Designing a minibinder against a bacterial nuclear transport factor 2 family protein

The binder covers a pocket between the helices and strands of its target, a bacterial nuclear transport factor 2 family protein. The pocket has both hydrophobic and polar lining, and its rim includes a helix, a strand and an exposed loop.

Target sequence: MNDNEMSNLITSYIEAYNDFDVEGMLRLLHEKVVFRNISNGVVDTETKGIEEFRMLAEQSAKLFAQRRQTIKEMTIDGDRAEIEIDYVGTPAIDLPNGLKAGETIRLGGKSIFYVKNGKIIVLEDHS

The starting binder has 63 residues in three helices: DVDEIIEQFEELFERFPALSRFFKRRLERIEEIRERLEDGGSEEVEELLEEMVESFRKFLRSI

Co-folded model of the target and the binder:
Amino acid sequence: MNDNEMSNLITSYIEAYNDFDVEGMLRLLHEKVVFRNISNGVVDTETKGIEEFRMLAEQSAKLFAQRRQTIKEMTIDGDRAEIEIDYVGTPAIDLPNGLKAGETIRLGGKSIFYVKNGKIIVLEDHS
Amino acid sequence: DVDEIIEQFEELFERFPALSRFFKRRLERIEEIRERLEDGGSEEVEELLEEMVESFRKFLRSI
């Protein structure tokens, strides 16, 4: 993929995420996709394959009334893209440790995408 | 406070099982430590719970 095609793929994934469009996210993923959430060098969450990703994504989406990732920077190197994001979210339900439904949550983070055959095959969220 | 936070996670994981498979081990470790300690709420338990809460907050922006 050229850099424009990579950028369009990543932007489309983030737009689907922001729209609560889980099927739109899945259409951009390789069937063997691996997702990892990495906190302080430790893999906290991992899914292998599109069906595990779907289950986690569908349940995670239900936690929020609003969610939005905003891409601040994007660096593309071959089949690898790295983005820095700002996240704003509003829980739909009370969440542990005093996070109330309707409150605003703000986070920053980094996401790394690896692409194979025009599809995202590895997604790593680093925090 | 510790008991309340743990109960909140357990309720969440009952309702959203896909979330539980990755965080439940941390809760189980915390509960095991609490059962072994005479005071039931050591600095270790508080630190581990704080780390879990932080990891959960960071996870919220994912997927």

The binder's first helix lies against the target loop around P96, its second meets the rim near target Q59, and the end of its third enters the pocket. Each candidate is made from the running best, initially this starting design. All structures and outcomes here are computed predictions, plausible but untested by experiment.

The first candidate, F9S+R26K, is predicted to bind far worse. In the first helix, serine only grazes target P96, where phenylalanine made a hydrophobic contact. In the second, lysine keeps arginine's positive charge but not its salt bridge to target D44. Either loss could account for the decline.

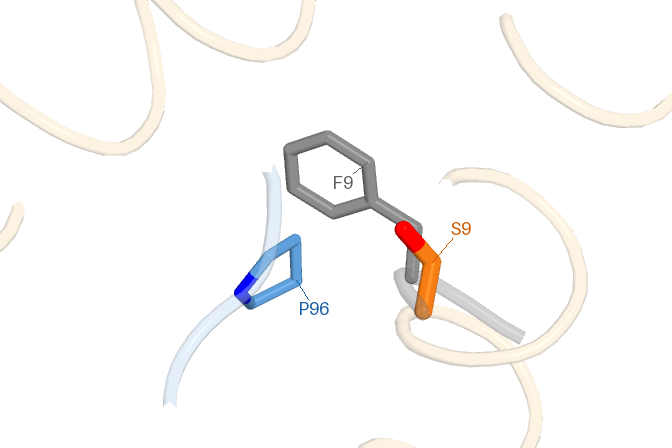
F9S is shown beside target P96, with the old side chain gray, the new one orange and the target blue. Dashes in these pictures mark polar contacts in a single prediction; the text goes by what most predictions agree on, which may be fewer bonds.

With F16Y+F59L, the modelled interaction gets weaker. Tyrosine, in the loop after the first helix, stays against the target's rim helix but loses target I93. Leucine, in the third helix, trades target N37 for F35 and T45. Nearby, binder R61 loses hydrogen bonds to target S111 and the K110 backbone, which may contribute.

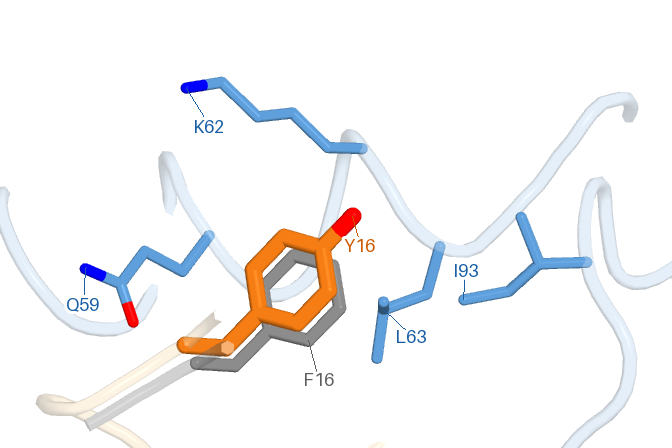
F16Y is shown with target Q59, K62, L63 and I93.

Computed binding goes down sharply for P17K+F59Y. The original proline, at the start of the second helix, only brushes target Q59, while the phenylalanine rests against target N37 and L56. The edited binder cannot be placed reliably, so there are no new contacts to explain the result.

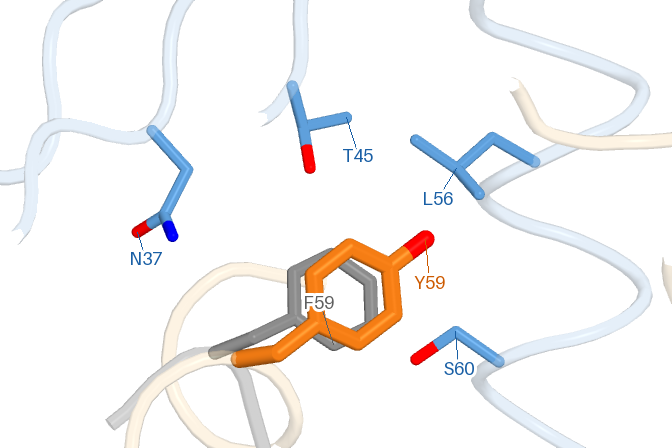
F59Y is shown with target N37, T45, L56 and S60.

R57I+I63V leaves predicted binding about the same. Isoleucine in the third helix keeps the contact with target L99 and adds I105. At the binder's tip, the smaller valine still meets target F35, F53 and L56, exchanging A57 for S60. This hydrophobic patch appears to accept either branched side chain, but neither edit is carried forward.

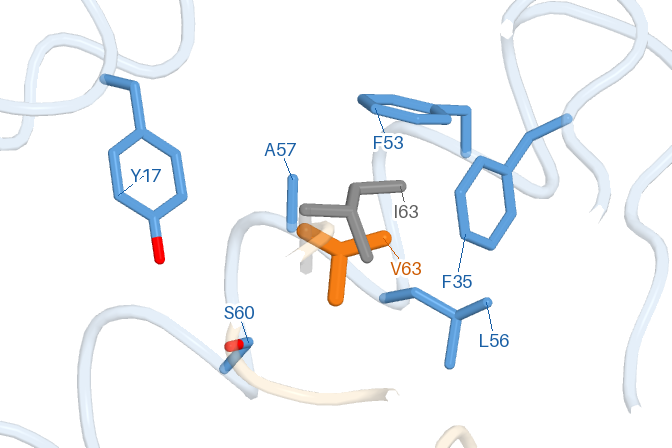
I63V is shown with target Y17, F35, F53, L56, A57 and S60.

The candidate P17K+A18Q is predicted to bind worse. Lysine, like proline, has little contact with target Q59. Glutamine keeps alanine's contacts with target M55 and Q59 but loses L56. A larger polar group may suit that surface poorly, or proline may help shape the start of the second helix.

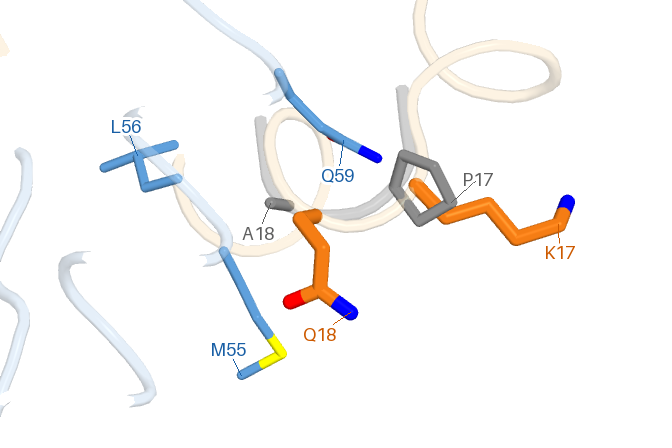
P17K+A18Q is shown with target M55, L56 and Q59.

For L12G+R61E, the modelled interaction gets much weaker, and no dependable bound arrangement emerges. Binder R61 originally reaches into the pocket, lying against target I85 and Y87, hydrogen bonding to S111 and forming a salt bridge with D125. Glutamate would probably repel that aspartate. Glycine, however, also removes the side chain touching target P96 and may loosen the first helix.

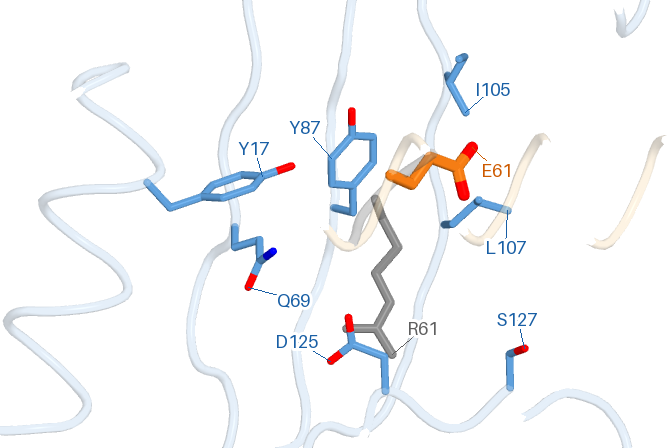
R61E is shown with target residues including Y17, Q69, Y87 and D125.

A18V+I63V makes little difference to computed binding. Valine at binder position 18 preserves the contacts with target M55, L56 and Q59, and the terminal valine touches the same residues as isoleucine did. Both sites seem to tolerate a modest change in hydrophobic size. The starting design remains the running best.

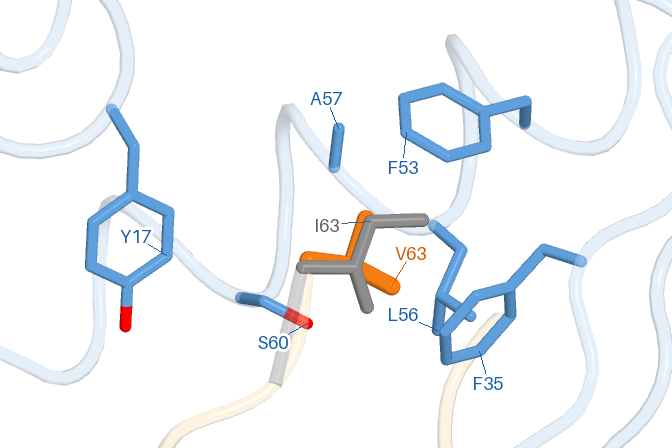
I63V is shown among target residues including F35, F53, L56 and A57.

With Q8E+S62G, computed binding goes up. In the first helix, glutamate acts as glutamine did, touching target P96 and hydrogen bonding to the N97 backbone. In the pocket, glycine gives up serine's hydrogen bonds to target N37 and D125, but binder L60 gains a backbone hydrogen bond to target Y17, and binder F59 reaches target F35. Removing a side chain may let its neighbours settle, although the edits are not tested separately. This candidate becomes the running best.

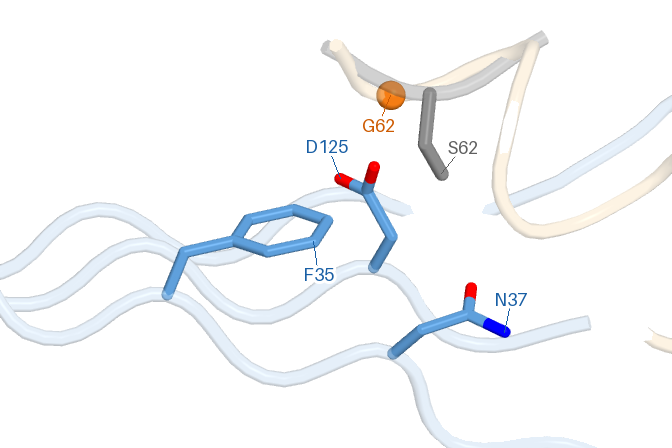
S62G is shown with target F35, N37 and D125.

Next, E54Q+R61Y is predicted to bind worse. Binder position 54, in the third helix, has little target contact before or after. Tyrosine keeps the backbone hydrogen bonds to target Y17 and Q69 and finds hydrophobic neighbours in target F64, I105 and L107. These apparently do not replace arginine's salt bridge to target D125 and hydrogen bonds to S111 and the K110 backbone.

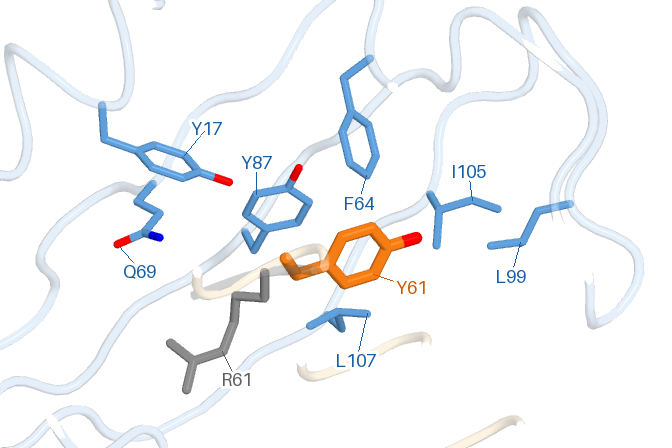
R61Y is shown with target residues including F64, Y87, I105 and L107.

The modelled interaction gets stronger with L19F+I63V. In the second helix, leucine only skims the target, whereas phenylalanine lies against target L56, Q59, S60 and L63. The terminal valine retains target F35, F53 and L56. Since I63V has appeared in candidates with unchanged outcomes, the larger ring filling space along the rim is the likelier cause. Both edits join Q8E+S62G in the running best.

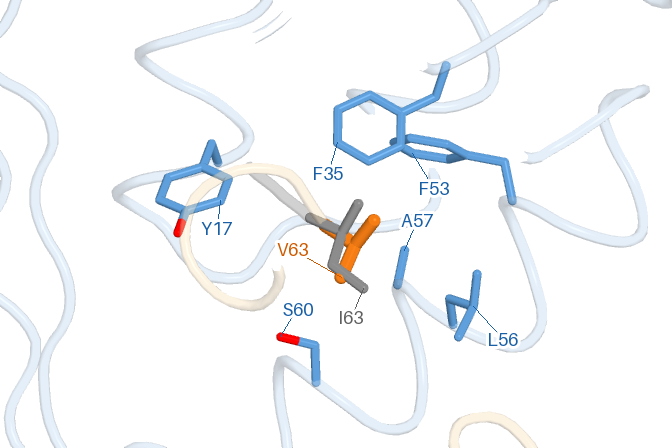
I63V is shown near target residues including F35, F53 and L56.

F16Y+F59L is tried again on this background, and computed binding stays about level. Tyrosine now keeps target I93 and adds K62, while leucine trades target L56 for N37. Binder R61 also keeps its hydrogen bonds this time, which may explain why the same edits fare differently in a different design. The pair is not retained.

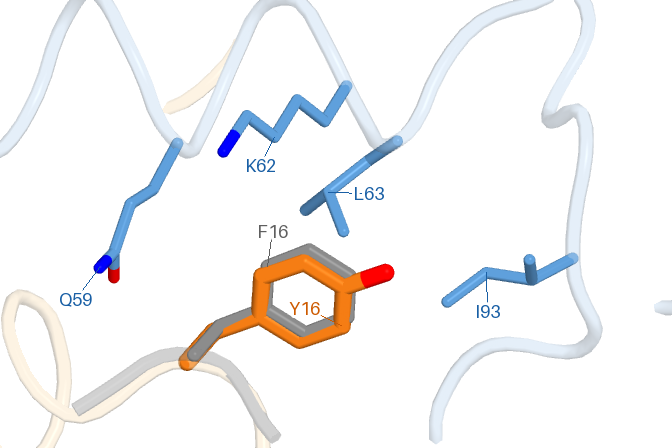
F16Y is shown beside target Q59, K62, L63 and I93.

F59N+G62I is predicted to bind far worse. Asparagine touches target N37 but gives up phenylalanine's contacts with F35, T45 and L56. Isoleucine meets target F35, L56 and D125, yet glycine's backbone hydrogen bond to that aspartate disappears. Lost hydrophobic cover and crowding in the pocket are both plausible causes.

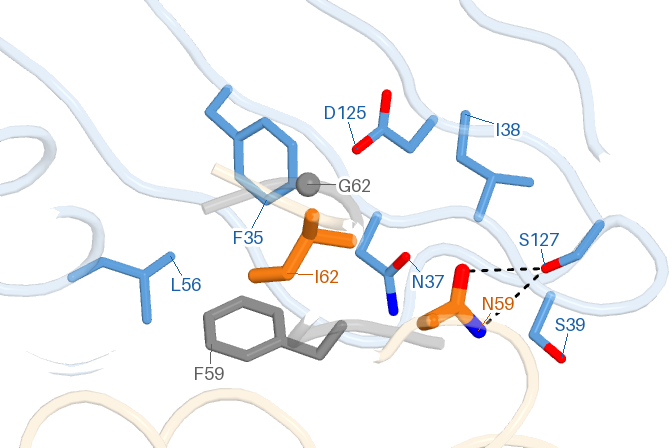
F59N+G62I is shown with target residues including F35, N37, L56 and D125.

For E8D+L60M, computed binding goes down steeply. Aspartate has glutamate's charge but is a carbon shorter, and it loses the hydrogen bond to the target N97 backbone. In the third helix, methionine keeps target F64 but shifts from L63 to L95 and I105, and the backbone hydrogen bond to target Y17 is lost. Even chemically conservative edits can apparently upset a fit that depends on length and shape.

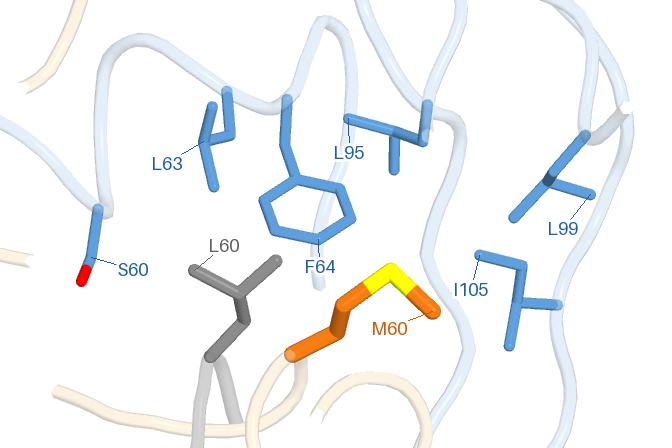
L60M is shown with target residues including L63, F64, L95 and I105.

With I5V+E8Q, the modelled interaction is essentially unchanged. Valine in the first helix still touches target N97, and glutamine maintains the hydrogen bond to its backbone. Reach therefore seems more important than charge at binder position 8, which suggests that S62G supplied the earlier gain. The running best keeps I5 and E8.

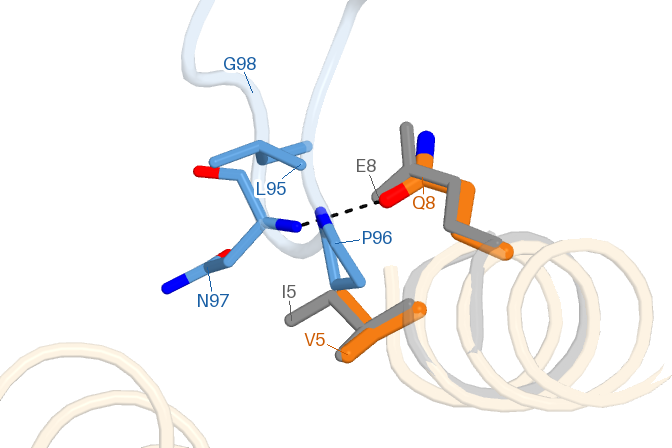
I5V+E8Q is shown with target L95, P96, N97 and G98.

E8V+F9Y makes the modelled interaction much weaker. Both new side chains still touch target P96, but valine cannot make glutamate's hydrogen bond to the target N97 backbone. Binder R57 also loses its bond to the target P96 backbone. A poorer hold on this loop is a likely explanation, though tyrosine's added hydroxyl may carry its own cost.

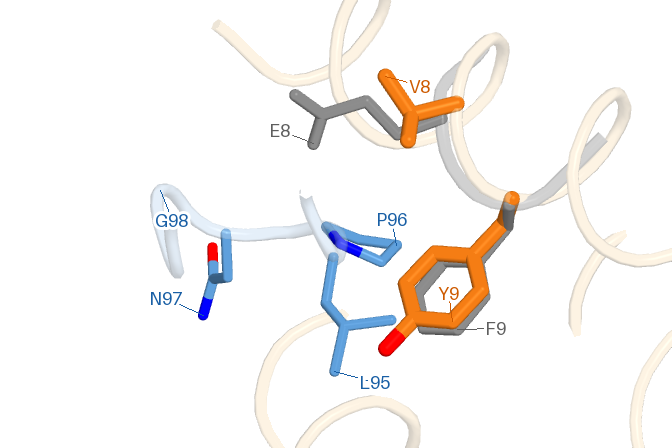
E8V+F9Y is shown with target L95, P96, N97 and G98.

The candidate F22M+G62K is predicted to bind far worse. In the second helix, methionine stays against target T45 and T47 but loses L56. Lysine forms a salt bridge with target D125 in place of glycine's backbone hydrogen bond. Meanwhile, binder R21, R57 and K58 lose polar links to target E52, P96 and S39, respectively, suggesting that the new charge pair comes with a disturbed overall fit.

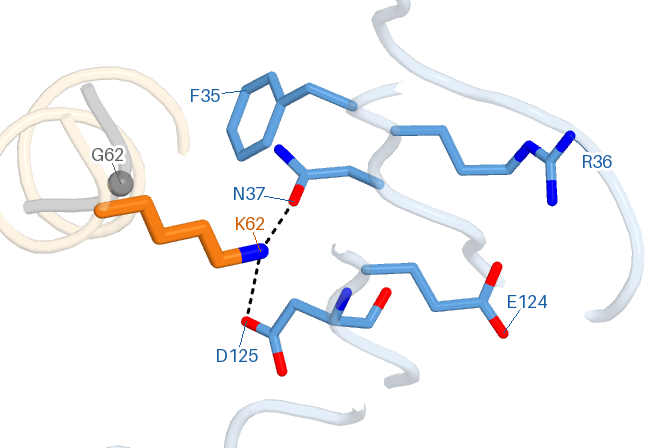
G62K is shown with target F35, R36, N37, E124 and D125.

F9L+R21E brings a large drop in computed binding. Leucine preserves the contact with target P96, but glutamate in the second helix loses arginine's salt bridge to target E52 and finds no lasting partner. Neighbouring binder F22 also leaves target T47 and L56. Charge repulsion is a reasonable inference, although losing the aromatic ring at binder position 9 may matter too.

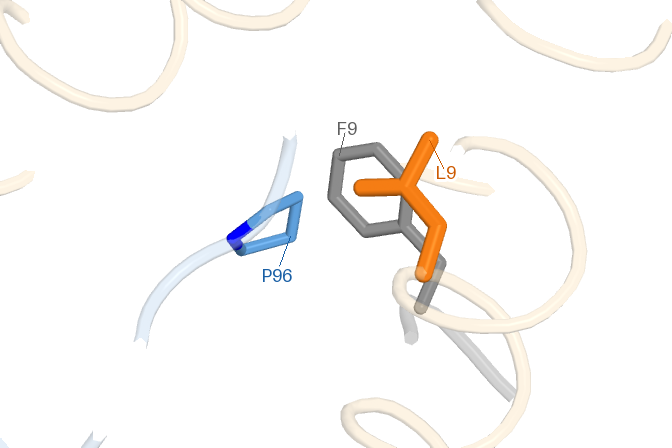
F9L is shown with target P96.

With R21I+G62L, the modelled interaction gets far weaker. Isoleucine cannot form the salt bridge to target E52. Leucine touches target F35, S111 and D125, and its backbone bonds to target Y13 instead of D125, while binder R61 loses a side-chain hydrogen bond to target Q69. The missing charge pair and the added bulk may both contribute.

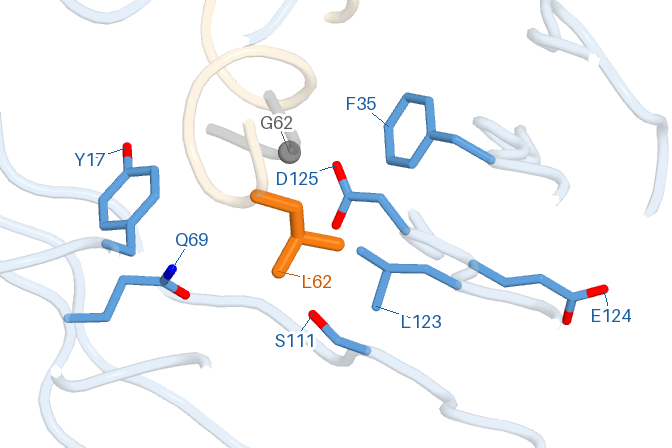
G62L is shown with target residues including F35, Q69, S111 and D125.

The best design overall carries Q8E+L19F+S62G+I63V. It is predicted to bind far better than the starting design, and its interface is modelled with confidence.

Final sequence: DVDEIIEEFEELFERFPAFSRFFKRRLERIEEIRERLEDGGSEEVEELLEEMVESFRKFLRGV

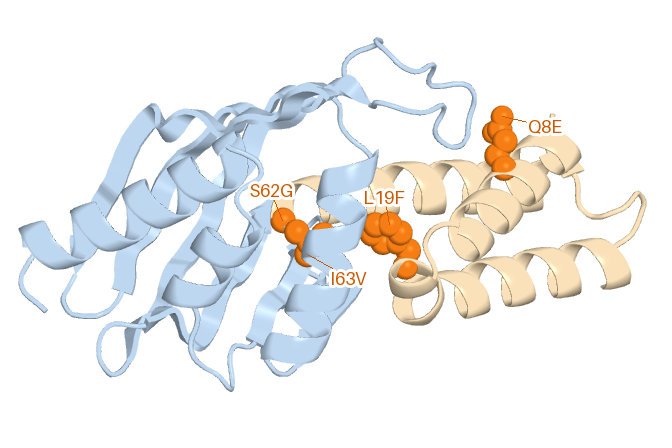
The whole final complex is shown with the target pale blue, the binder pale orange and the side chains that differ from the start as orange spheres.

For this target, the predictions favor a binder anchored in the pocket by arginine at position 61, paired with target D125, and followed by glycine at 62. Candidates that replace this arginine or put bulk at 62 all fare worse. Around that anchor, hydrophobic binder residues suit the lining: phenylalanine or, in some backgrounds, leucine at 59, leucine at 60, and valine or isoleucine at 63.

On the rim, the predictions favor binder F19 against the target helix, F22 beside target T45 and L56, and arginines at 21 and 26 facing target E52 and D44. At the target's P96 loop, they favor keeping binder F9 and L12, with glutamate or glutamine at 8 to reach the target N97 backbone. Because the edits come in pairs, these preferences remain inferences. They point away from shortening binder position 8, removing or reversing the charges that face the target's acidic residues, and crowding the pocket, even when the larger side chain makes new contacts.